Side-chain substitutions in a minibinder against a Gordonia Asp23/Gls24 protein

The binder covers a surface made of one side of a helix, the loop leading into it, and a strand that runs out into a second loop. This surface belongs to an Asp23/Gls24 family envelope stress response protein from Gordonia, and a 72-residue helical minibinder meets it with its second and third helices. All structures and outcomes here are computed rather than measured, with the effect of each change inferred from a predicted complex.

Target sequence: MNDAATSGGSADSAAQRIADAVLAVPGVAGLHGGVFGEIATYLPGGRVSGVALTDSDGEIHIVVDSTTDLLAIADRARDAAAAVAGLPISVTVEDIAAPGQPLPPAPDDQNPATSPTSRGERS

Starting binder: SNENKIFIAELRELMRKLEELPGVSEFAREIMGNVKKMLKDMEEEGDEDEETMQLLRTLYRKLMKEYDELMA

The two are predicted to dock like this:
Amino acid sequence: MNDAATSGGSADSAAQRIADAVLAVPGVAGLHGGVFGEIATYLPGGRVSGVALTDSDGEIHIVVDSTTDLLAIADRARDAAAAVAGLPISVTVEDIAAPGQPLPPAPDDQNPATSPTSRGERS
Amino acid sequence: SNENKIFIAELRELMRKLEELPGVSEFAREIMGNVKKMLKDMEEEGDEDEETMQLLRTLYRKLMKEYDELMA
Repeated sequence: MNDAATSGGSADSAAQRIADAVLAVPGVAGLHGGVFGEIATYLPGGRVSGVALTDSDGEIHIVVDSTTDLLAIADRARDAAAAVAGLPISVTVEDIAAPGQPLPPAPDDQNPATSPTSRGERS
Repeated sequence: SNENKIFIAELRELMRKLEELPGVSEFAREIMGNVKKMLKDMEEEGDEDEETMQLLRTLYRKLMKEYDELMA
């Protein structure tokens, strides 16, 4: 009797395909799960940070690393995500990476964070 | 919205302060250029697009960080 764990982080879900397409857009440095990690799609063995989908729409939250034409980068990311999703996508730019701030590889928290107690204050 | 109008006023004031300081980074100057264009486009359209407002909030935080570091 085996509970065969799928290989972590390799889901072929729509969320993962969206993340891959968004990360391929020039000027997108990464996806951003929100300050508390609240923006994600959960998969067996992992999660896709920065992508949240419903049956009728979705949202992506990104970090960009170019200051040239920030709206165009966001628009291209939205379009790339929508083309994969087949749904309307909204985009939020969570951060702009400074030139001396290299970004890590795509964020992929293999273990969903435990739900912390409320921390709604941030402004 | 009222919150957006208050925010835009704060953003314009922050940029005014930054433009008076020596040592503002090229990063911050590029951000301010983006902000000015976005605000001009919003004034011409008369609409506050939600994705644009969210981007402006992000840009404000980056500019505020630069300002705080310059004033430290």

Each design alters the working design, the best so far, and is compared with it. Substitutions are always in the binder, and three-letter names denote target residues unless marked otherwise.

1. The first design changes glutamate 26 to glutamine in helix 2 and leucine 59 to isoleucine in helix 3. The glutamate has no steady target contact, while the leucine rests against Leu70 and Ile96. The pair is predicted to stabilize the complex and becomes the working design. The glutamine stays clear of the target and the isoleucine keeps only Ile96, but binder Ile31 and Thr52 gain contacts, so the benefit may lie in how the helices settle.

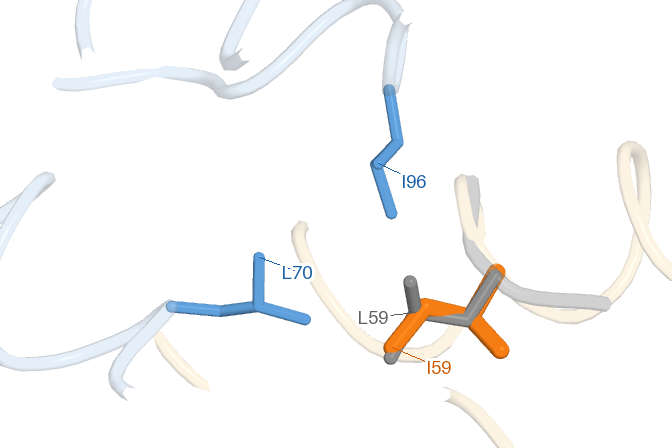
Leucine 59 to isoleucine near Leu70 and Ile96, with the old side chain gray, the new one orange and target residues blue. In every panel, a dashed line is a polar contact in that particular model; the text follows the consensus of the predictions, so the two can differ.

2. Next come asparagine 34 to lysine and threonine 52 to valine, at positions touching Leu70 and Leu71, respectively. The prediction is a less stable complex, and neither is kept. The valine retains Leu71, but the lysine only grazes Thr68, and binder Glu30 loses its hydrogen bond to Thr67. A long side chain may fit poorly beside this loop.

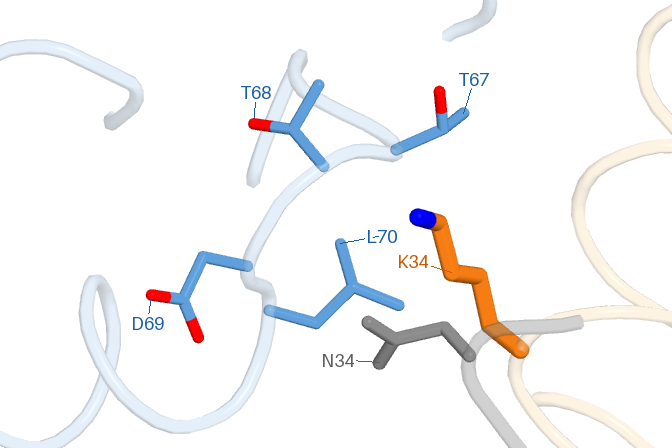
Asparagine 34 to lysine, with target Thr67, Thr68, Asp69 and Leu70.

3. Threonine 58 to isoleucine is paired with lysine 62 to aspartate. The threonine hydrogen-bonds to the Val93 backbone and touches Asp95; the lysine forms a salt bridge with Asp95 and a hydrogen bond to the Ile96 backbone. This design is predicted to destabilize the complex severely and is dropped. No reliable binding arrangement emerges, so new contacts cannot be read, though repulsion between the new aspartate and Asp95 is a plausible cause.

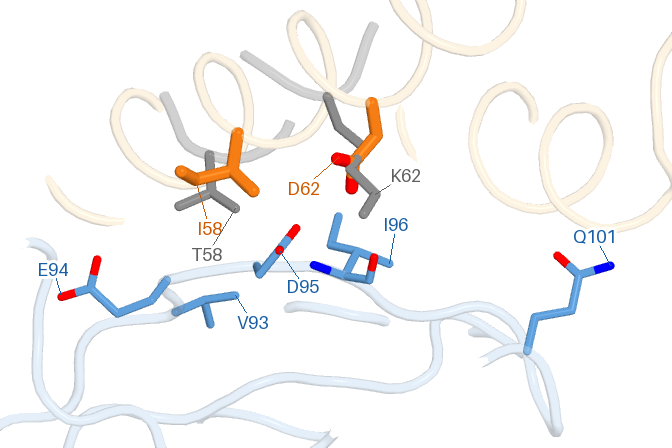
Threonine 58 to isoleucine and lysine 62 to aspartate, with target Val93 to Ile96 and Gln101.

4. This design takes glutamate 51 to phenylalanine and lysine 62 to asparagine. The glutamate, in helix 3, pairs with Arg78 and bonds to the Val91 backbone but lies near the like-charged Asp75; the lysine holds Asp95 and Ile96. A large predicted destabilization rules the pair out. The ring reaches Leu71, Ala74, Val91 and Val93, while the asparagine makes only a hydrogen bond to Asp95. The added nonpolar contact may not repay two lost salt bridges.

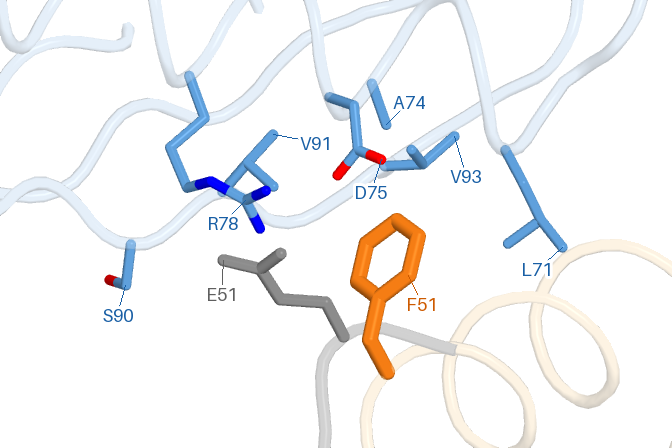
Glutamate 51 to phenylalanine among target residues including Leu71, Ala74, Arg78 and Val91.

5. Phenylalanine 27 to proline, in helix 2, accompanies glutamate 51 to serine. The phenylalanine spans Thr67, Ile96, Ala97 and Ala98, and the glutamate meets Arg78 and Val91. Predicted stability falls, so the working design stands. The serine keeps only the backbone bond to Val91, and the proline just brushes Thr67. Both probably cover too little surface, and proline may also strain the helix.

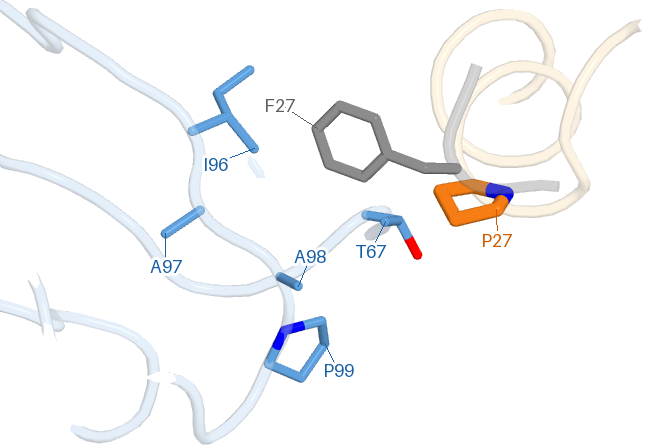
Phenylalanine 27 to proline, with target Thr67 and Ile96 to Pro99.

6. Three substitutions fall in helix 3: glutamate 51 to leucine, glutamine 54 to asparagine and threonine 58 to valine. The glutamate sits between Asp75 and Arg78, the glutamine skims Thr92, and the threonine bonds to the Val93 backbone. Together they are predicted to stabilize the complex, and all are carried forward. The leucine contacts Leu71, Ala74, Asp75 and Val91, and the valine lies along Glu94, Asp95 and Ile96. The asparagine meets Thr92 and takes over the Val93 backbone bond. The trio appears to add nonpolar contact and remove a repulsion while still bonding to the strand.

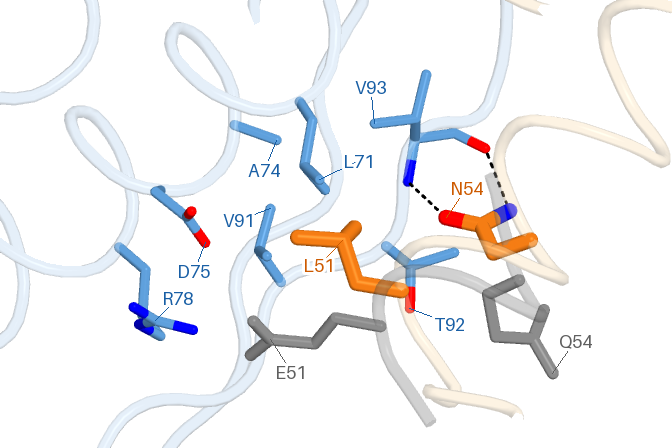
Glutamate 51 to leucine and glutamine 54 to asparagine near target Leu71, Ala74, Asp75, Arg78 and Val91 to Val93.

7. Isoleucine 31 to serine, leucine 51 to phenylalanine and arginine 61 to lysine are made together. The isoleucine lightly touches Leu70 and Ile96, the leucine covers the patch around Ala74, and the arginine bonds to the Glu94 backbone. The complex is predicted to be much less stable, and none is retained. The serine grazes Ser66, the lysine finds no steady partner, and binder Asn54 loses Val93. The ring now touches Val93 and may crowd the asparagine away.

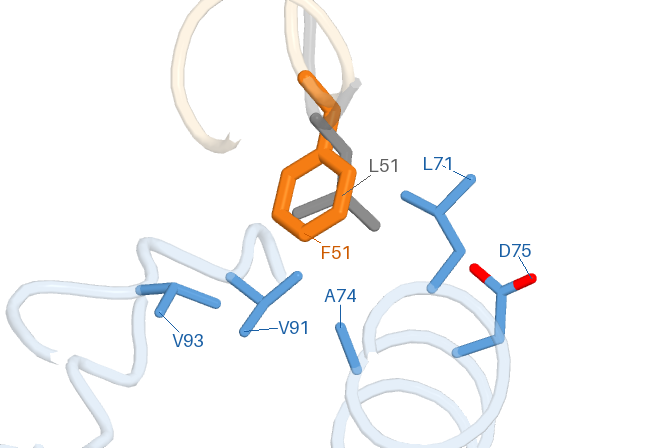
Leucine 51 to phenylalanine, with target Leu71, Ala74, Asp75, Val91 and Val93.

8. Leucine 51 to glutamate and threonine 52 to glutamate alter neighbors that both touch Leu71, the threonine only faintly. The pair is predicted to destabilize the complex strongly and is discarded. Binder Glu52 lies against Leu71, while binder Glu51 regains Arg78 but again sits near Asp75. Backbone bonds to Leu70 and Val93 disappear. Two acids probably suit this largely nonpolar patch poorly.

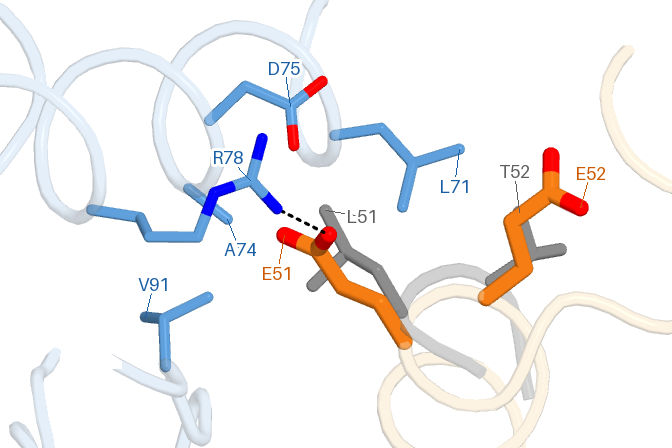
Leucine 51 and threonine 52 to glutamate, with the old binder laid onto the new pose near target Leu71, Asp75 and Arg78.

9. Phenylalanine 27 to proline is combined with lysine 62 to arginine. The ring now contacts Ile96, Ala98 and Pro99, and the lysine engages Asp95, Ile96 and Gln101. Destabilization is predicted, and the design is set aside. The arginine preserves the salt bridge and backbone bond but not the Gln101 bond; the proline reaches only Pro99. Losing the ring, as in design 5, is a likely contributor.

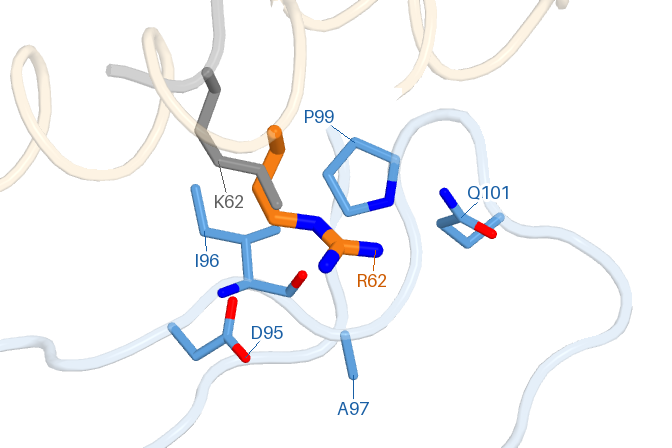
Lysine 62 to arginine, with target Asp95, Ile96, Ala97, Pro99 and Gln101.

10. Here the substitutions are lysine 5 to phenylalanine, phenylalanine 27 to glutamate and leucine 51 to glutamate. The lysine, in helix 1, has no steady target contact; the other two cover the patches around Ile96 and Leu71. Predicted stability drops sharply, and all are rejected. The new ring stays off the target, binder Glu27 touches only Thr67 and Ala98, and binder Glu51 trades Leu71 and Ala74 for Arg78. Lost nonpolar contact at both sites probably contributes.

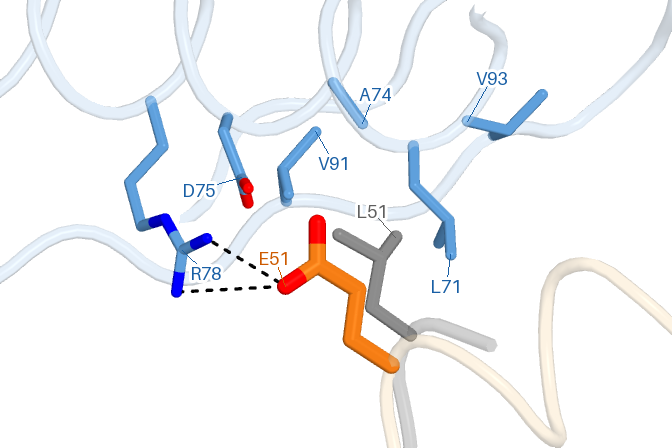
Leucine 51 to glutamate among target residues including Leu71, Ala74, Asp75 and Arg78.

11. Leucine 55 to tryptophan and isoleucine 59 to valine act on the middle of the interface. The leucine contacts Leu70, Leu71 and Val93, and the isoleucine now meets Leu70 and Ile96. The pair is predicted to destabilize the complex greatly and goes no further. The tryptophan exchanges Leu71 and Val93 for Ile96, which the valine scarcely reaches. One side chain may be too bulky and the other too short.

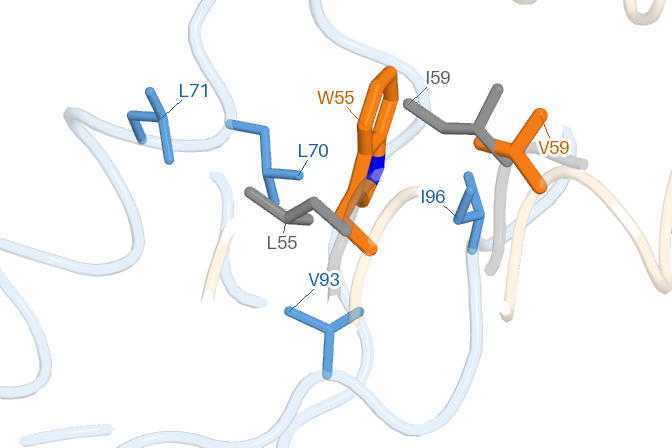
Leucine 55 to tryptophan and isoleucine 59 to valine, with target Leu70, Leu71, Val93 and Ile96.

12. Asparagine 34 to aspartate is joined by valine 58 to threonine. The asparagine bonds to the Leu70 backbone, and the valine lies along Glu94 to Ile96. Predicted stability is essentially unchanged, so the working design stays. The aspartate bonds to the backbones of Asp69 and Leu70 but approaches the charge of Asp69, while the threonine takes the Val93 bond back from binder Asn54. Gains and losses seem to cancel.

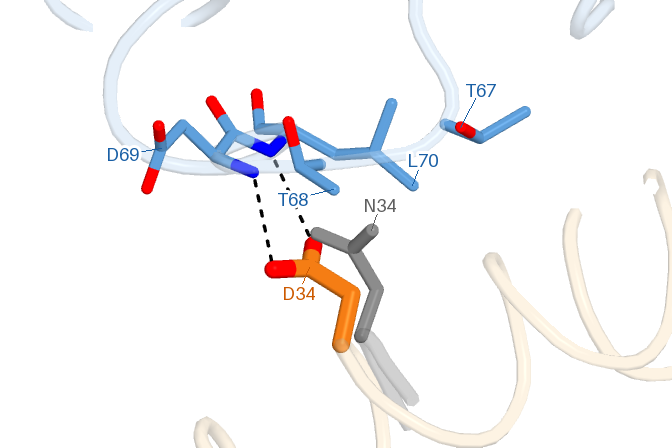
Asparagine 34 to aspartate, with target Thr67, Thr68, Asp69 and Leu70.

13. Arginine 61 to glutamine and lysine 62 to alanine replace side chains that between them engage Glu94, Asp95, Ile96 and Gln101. The model predicts a far less stable complex, and both are abandoned. Neither new residue keeps a steady target contact, which suggests that this acidic loop needs long, positively charged partners.

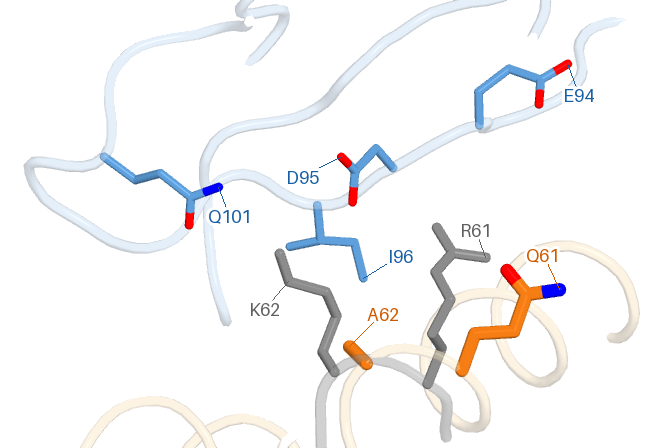
Arginine 61 to glutamine and lysine 62 to alanine, with target Glu94, Asp95, Ile96 and Gln101.

14. This design combines isoleucine 31 to proline, asparagine 34 to serine and lysine 62 to threonine. The first two positions lie by Leu70, and the lysine pairs with Asp95. The set is predicted to destabilize the complex and is not adopted. The proline loses touch with the target, the serine bonds to the Thr68 backbone, and the threonine only grazes Ile96. The missing salt bridge and a disturbed helix could each contribute.

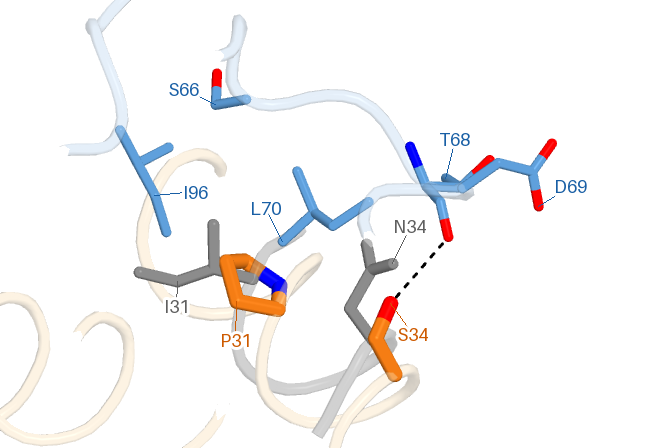
Isoleucine 31 to proline and asparagine 34 to serine, with target Ser66, Thr68, Asp69, Leu70 and Ile96.

15. Leucine 51 to tyrosine and lysine 62 to leucine alter the contacts around Ala74 and Asp95, respectively. Marked destabilization is predicted, leaving the working design in place. The tyrosine still meets Leu71, Ala74 and Val91, but the new leucine touches only Ile96. Nonpolar contact there apparently cannot replace the lysine's polar bonds, although the ring may share the blame.

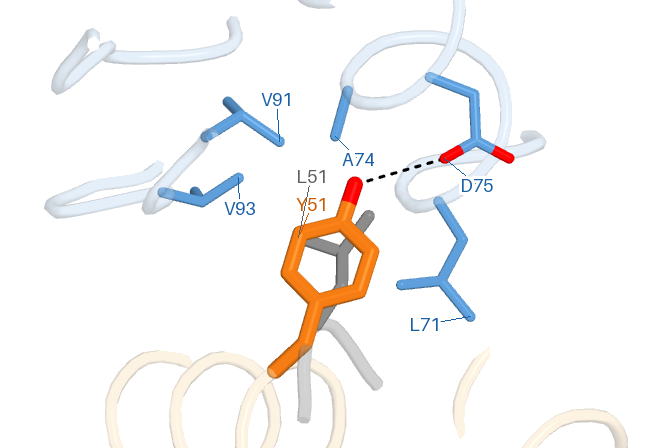
Leucine 51 to tyrosine, with target Leu71, Ala74, Asp75, Val91 and Val93.

16. Asparagine 54 to glycine comes with isoleucine 59 to tyrosine. The asparagine holds Thr92 and Val93, and the isoleucine touches Leu70 and Ile96. These substitutions are predicted to destabilize the complex substantially and are dropped. The glycine makes no steady contact; the tyrosine keeps both partners, but binder Asn34 loses Leu70. A lost strand bond, a more flexible helix and crowding by the ring are all possible causes.

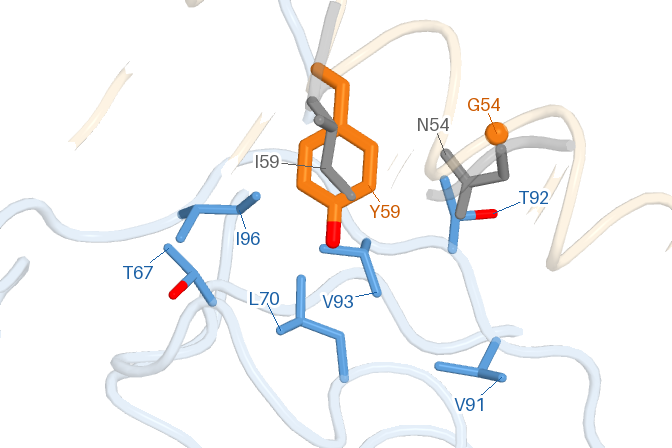
Asparagine 54 to glycine and isoleucine 59 to tyrosine, with target residues including Leu70, Thr92, Val93 and Ile96.

17. Leucine 51 to threonine and arginine 61 to glutamine change the residue bridging Leu71 and Val91 and the one bonded to the Glu94 backbone. The complex loses predicted stability, and neither is kept. The threonine reaches only Val91, and the glutamine has no steady partner. Both seem too short to do the work of their predecessors.

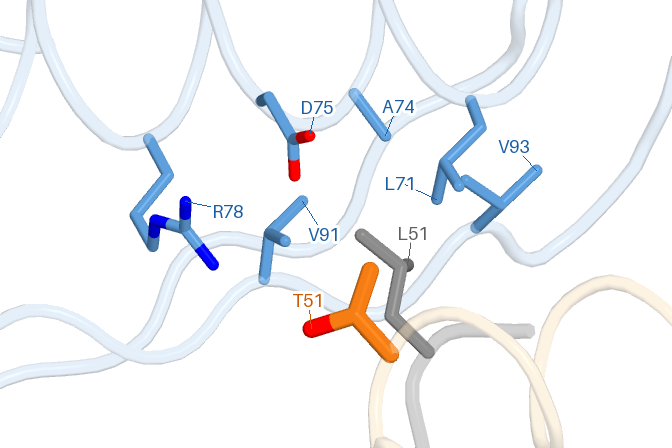
Leucine 51 to threonine among target residues including Leu71, Ala74 and Val91.

18. Phenylalanine 27 to tryptophan is made alongside leucine 55 to isoleucine. The phenylalanine contacts Ile96, Ala98 and Pro99, and the leucine contacts Leu70, Leu71 and Val93. The pair is predicted to stabilize the complex and becomes the working design. Both keep their partners, and the tryptophan adds Thr67, although binder Asn34 loses Leu70. A larger ring spanning both loops may explain the gain, but the isoleucine could also contribute.

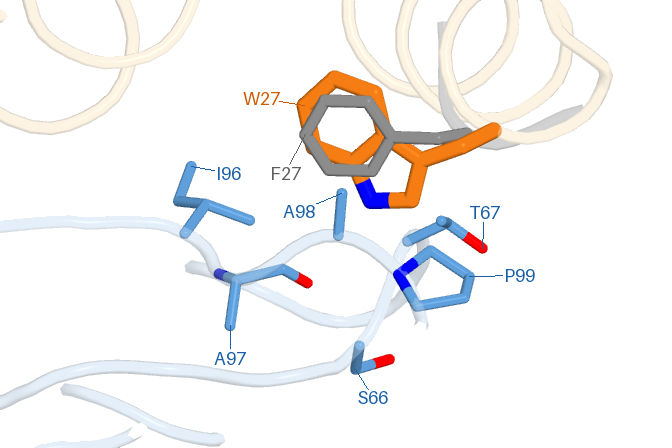
Phenylalanine 27 to tryptophan, with target Ser66, Thr67 and Ile96 to Pro99.

19. Tryptophan 27 to lysine, glutamate 30 to aspartate and glutamate 44 to alanine all fall in helix 2. The tryptophan spans both loops, glutamate 30 hydrogen-bonds to Thr67, and glutamate 44 has no steady contact. A steep loss of stability is predicted, and the design is rejected. The lysine keeps Thr67 and Pro99 but loses Ile96 and Ala98, the aspartate touches Thr67 without bonding, and the alanine stays clear. The missing ring and shortened acid are the likeliest causes.

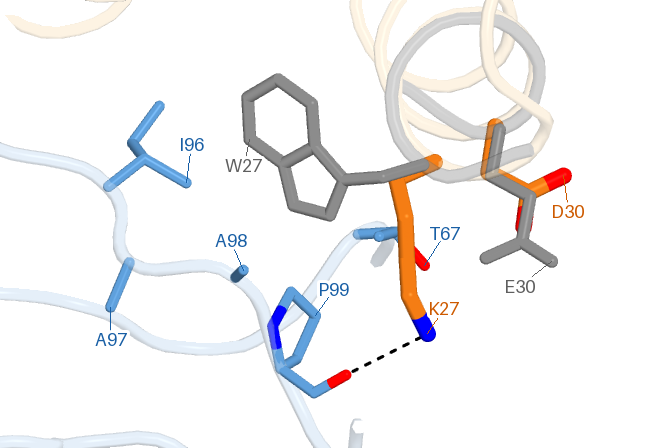
Tryptophan 27 to lysine and glutamate 30 to aspartate, with target Thr67 and Ile96 to Pro99.

Design 18, which also carries the substitutions of designs 1 and 6, is the best overall. Its interface is modelled with confidence, and its complex is predicted to be far more stable than the starting one.

Final binder: SNENKIFIAELRELMRKLEELPGVSQWAREIMGNVKKMLKDMEEEGDEDELTMNILRVIYRKLMKEYDELMA

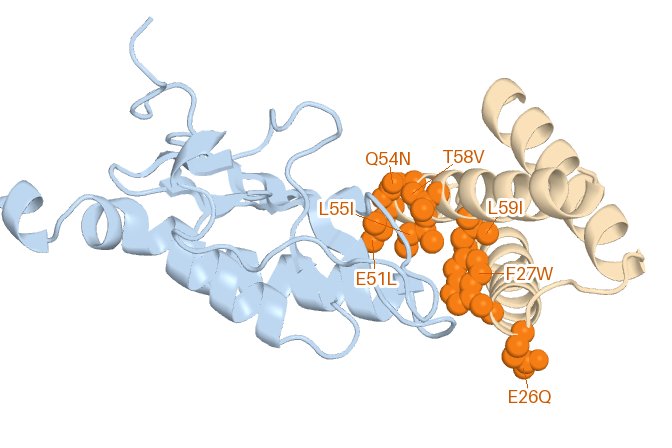
The final complex, with the target pale blue, the binder pale orange and side chains that differ from the start as orange spheres.

No substitution is tested alone, so the advice rests on patterns across designs. The predictions favor a nonpolar center with polar contacts along its edges. Binder position 27 suits a large aromatic ring across Thr67, Ile96, Ala98 and Pro99. Positions 51, 55 and 59 suit medium aliphatic side chains: leucine against Leu71, Ala74 and Val91, isoleucine against Leu70, Leu71 and Val93, and isoleucine against Ile96. The Val93 backbone takes a hydrogen bond from binder Asn54, with valine at 58, or from a threonine at 58. At the edges, the predictions favor binder Glu30 beside Thr67, a short polar residue at 34, and binder Arg61 and Lys62 against the acidic loop, where both pair with Asp95 in the final model.

They disfavor designs with aromatic rings at 51, 55 or 59, acids or small polar residues at 51, proline or a charge at 27, and above all the loss of positive charge at 62.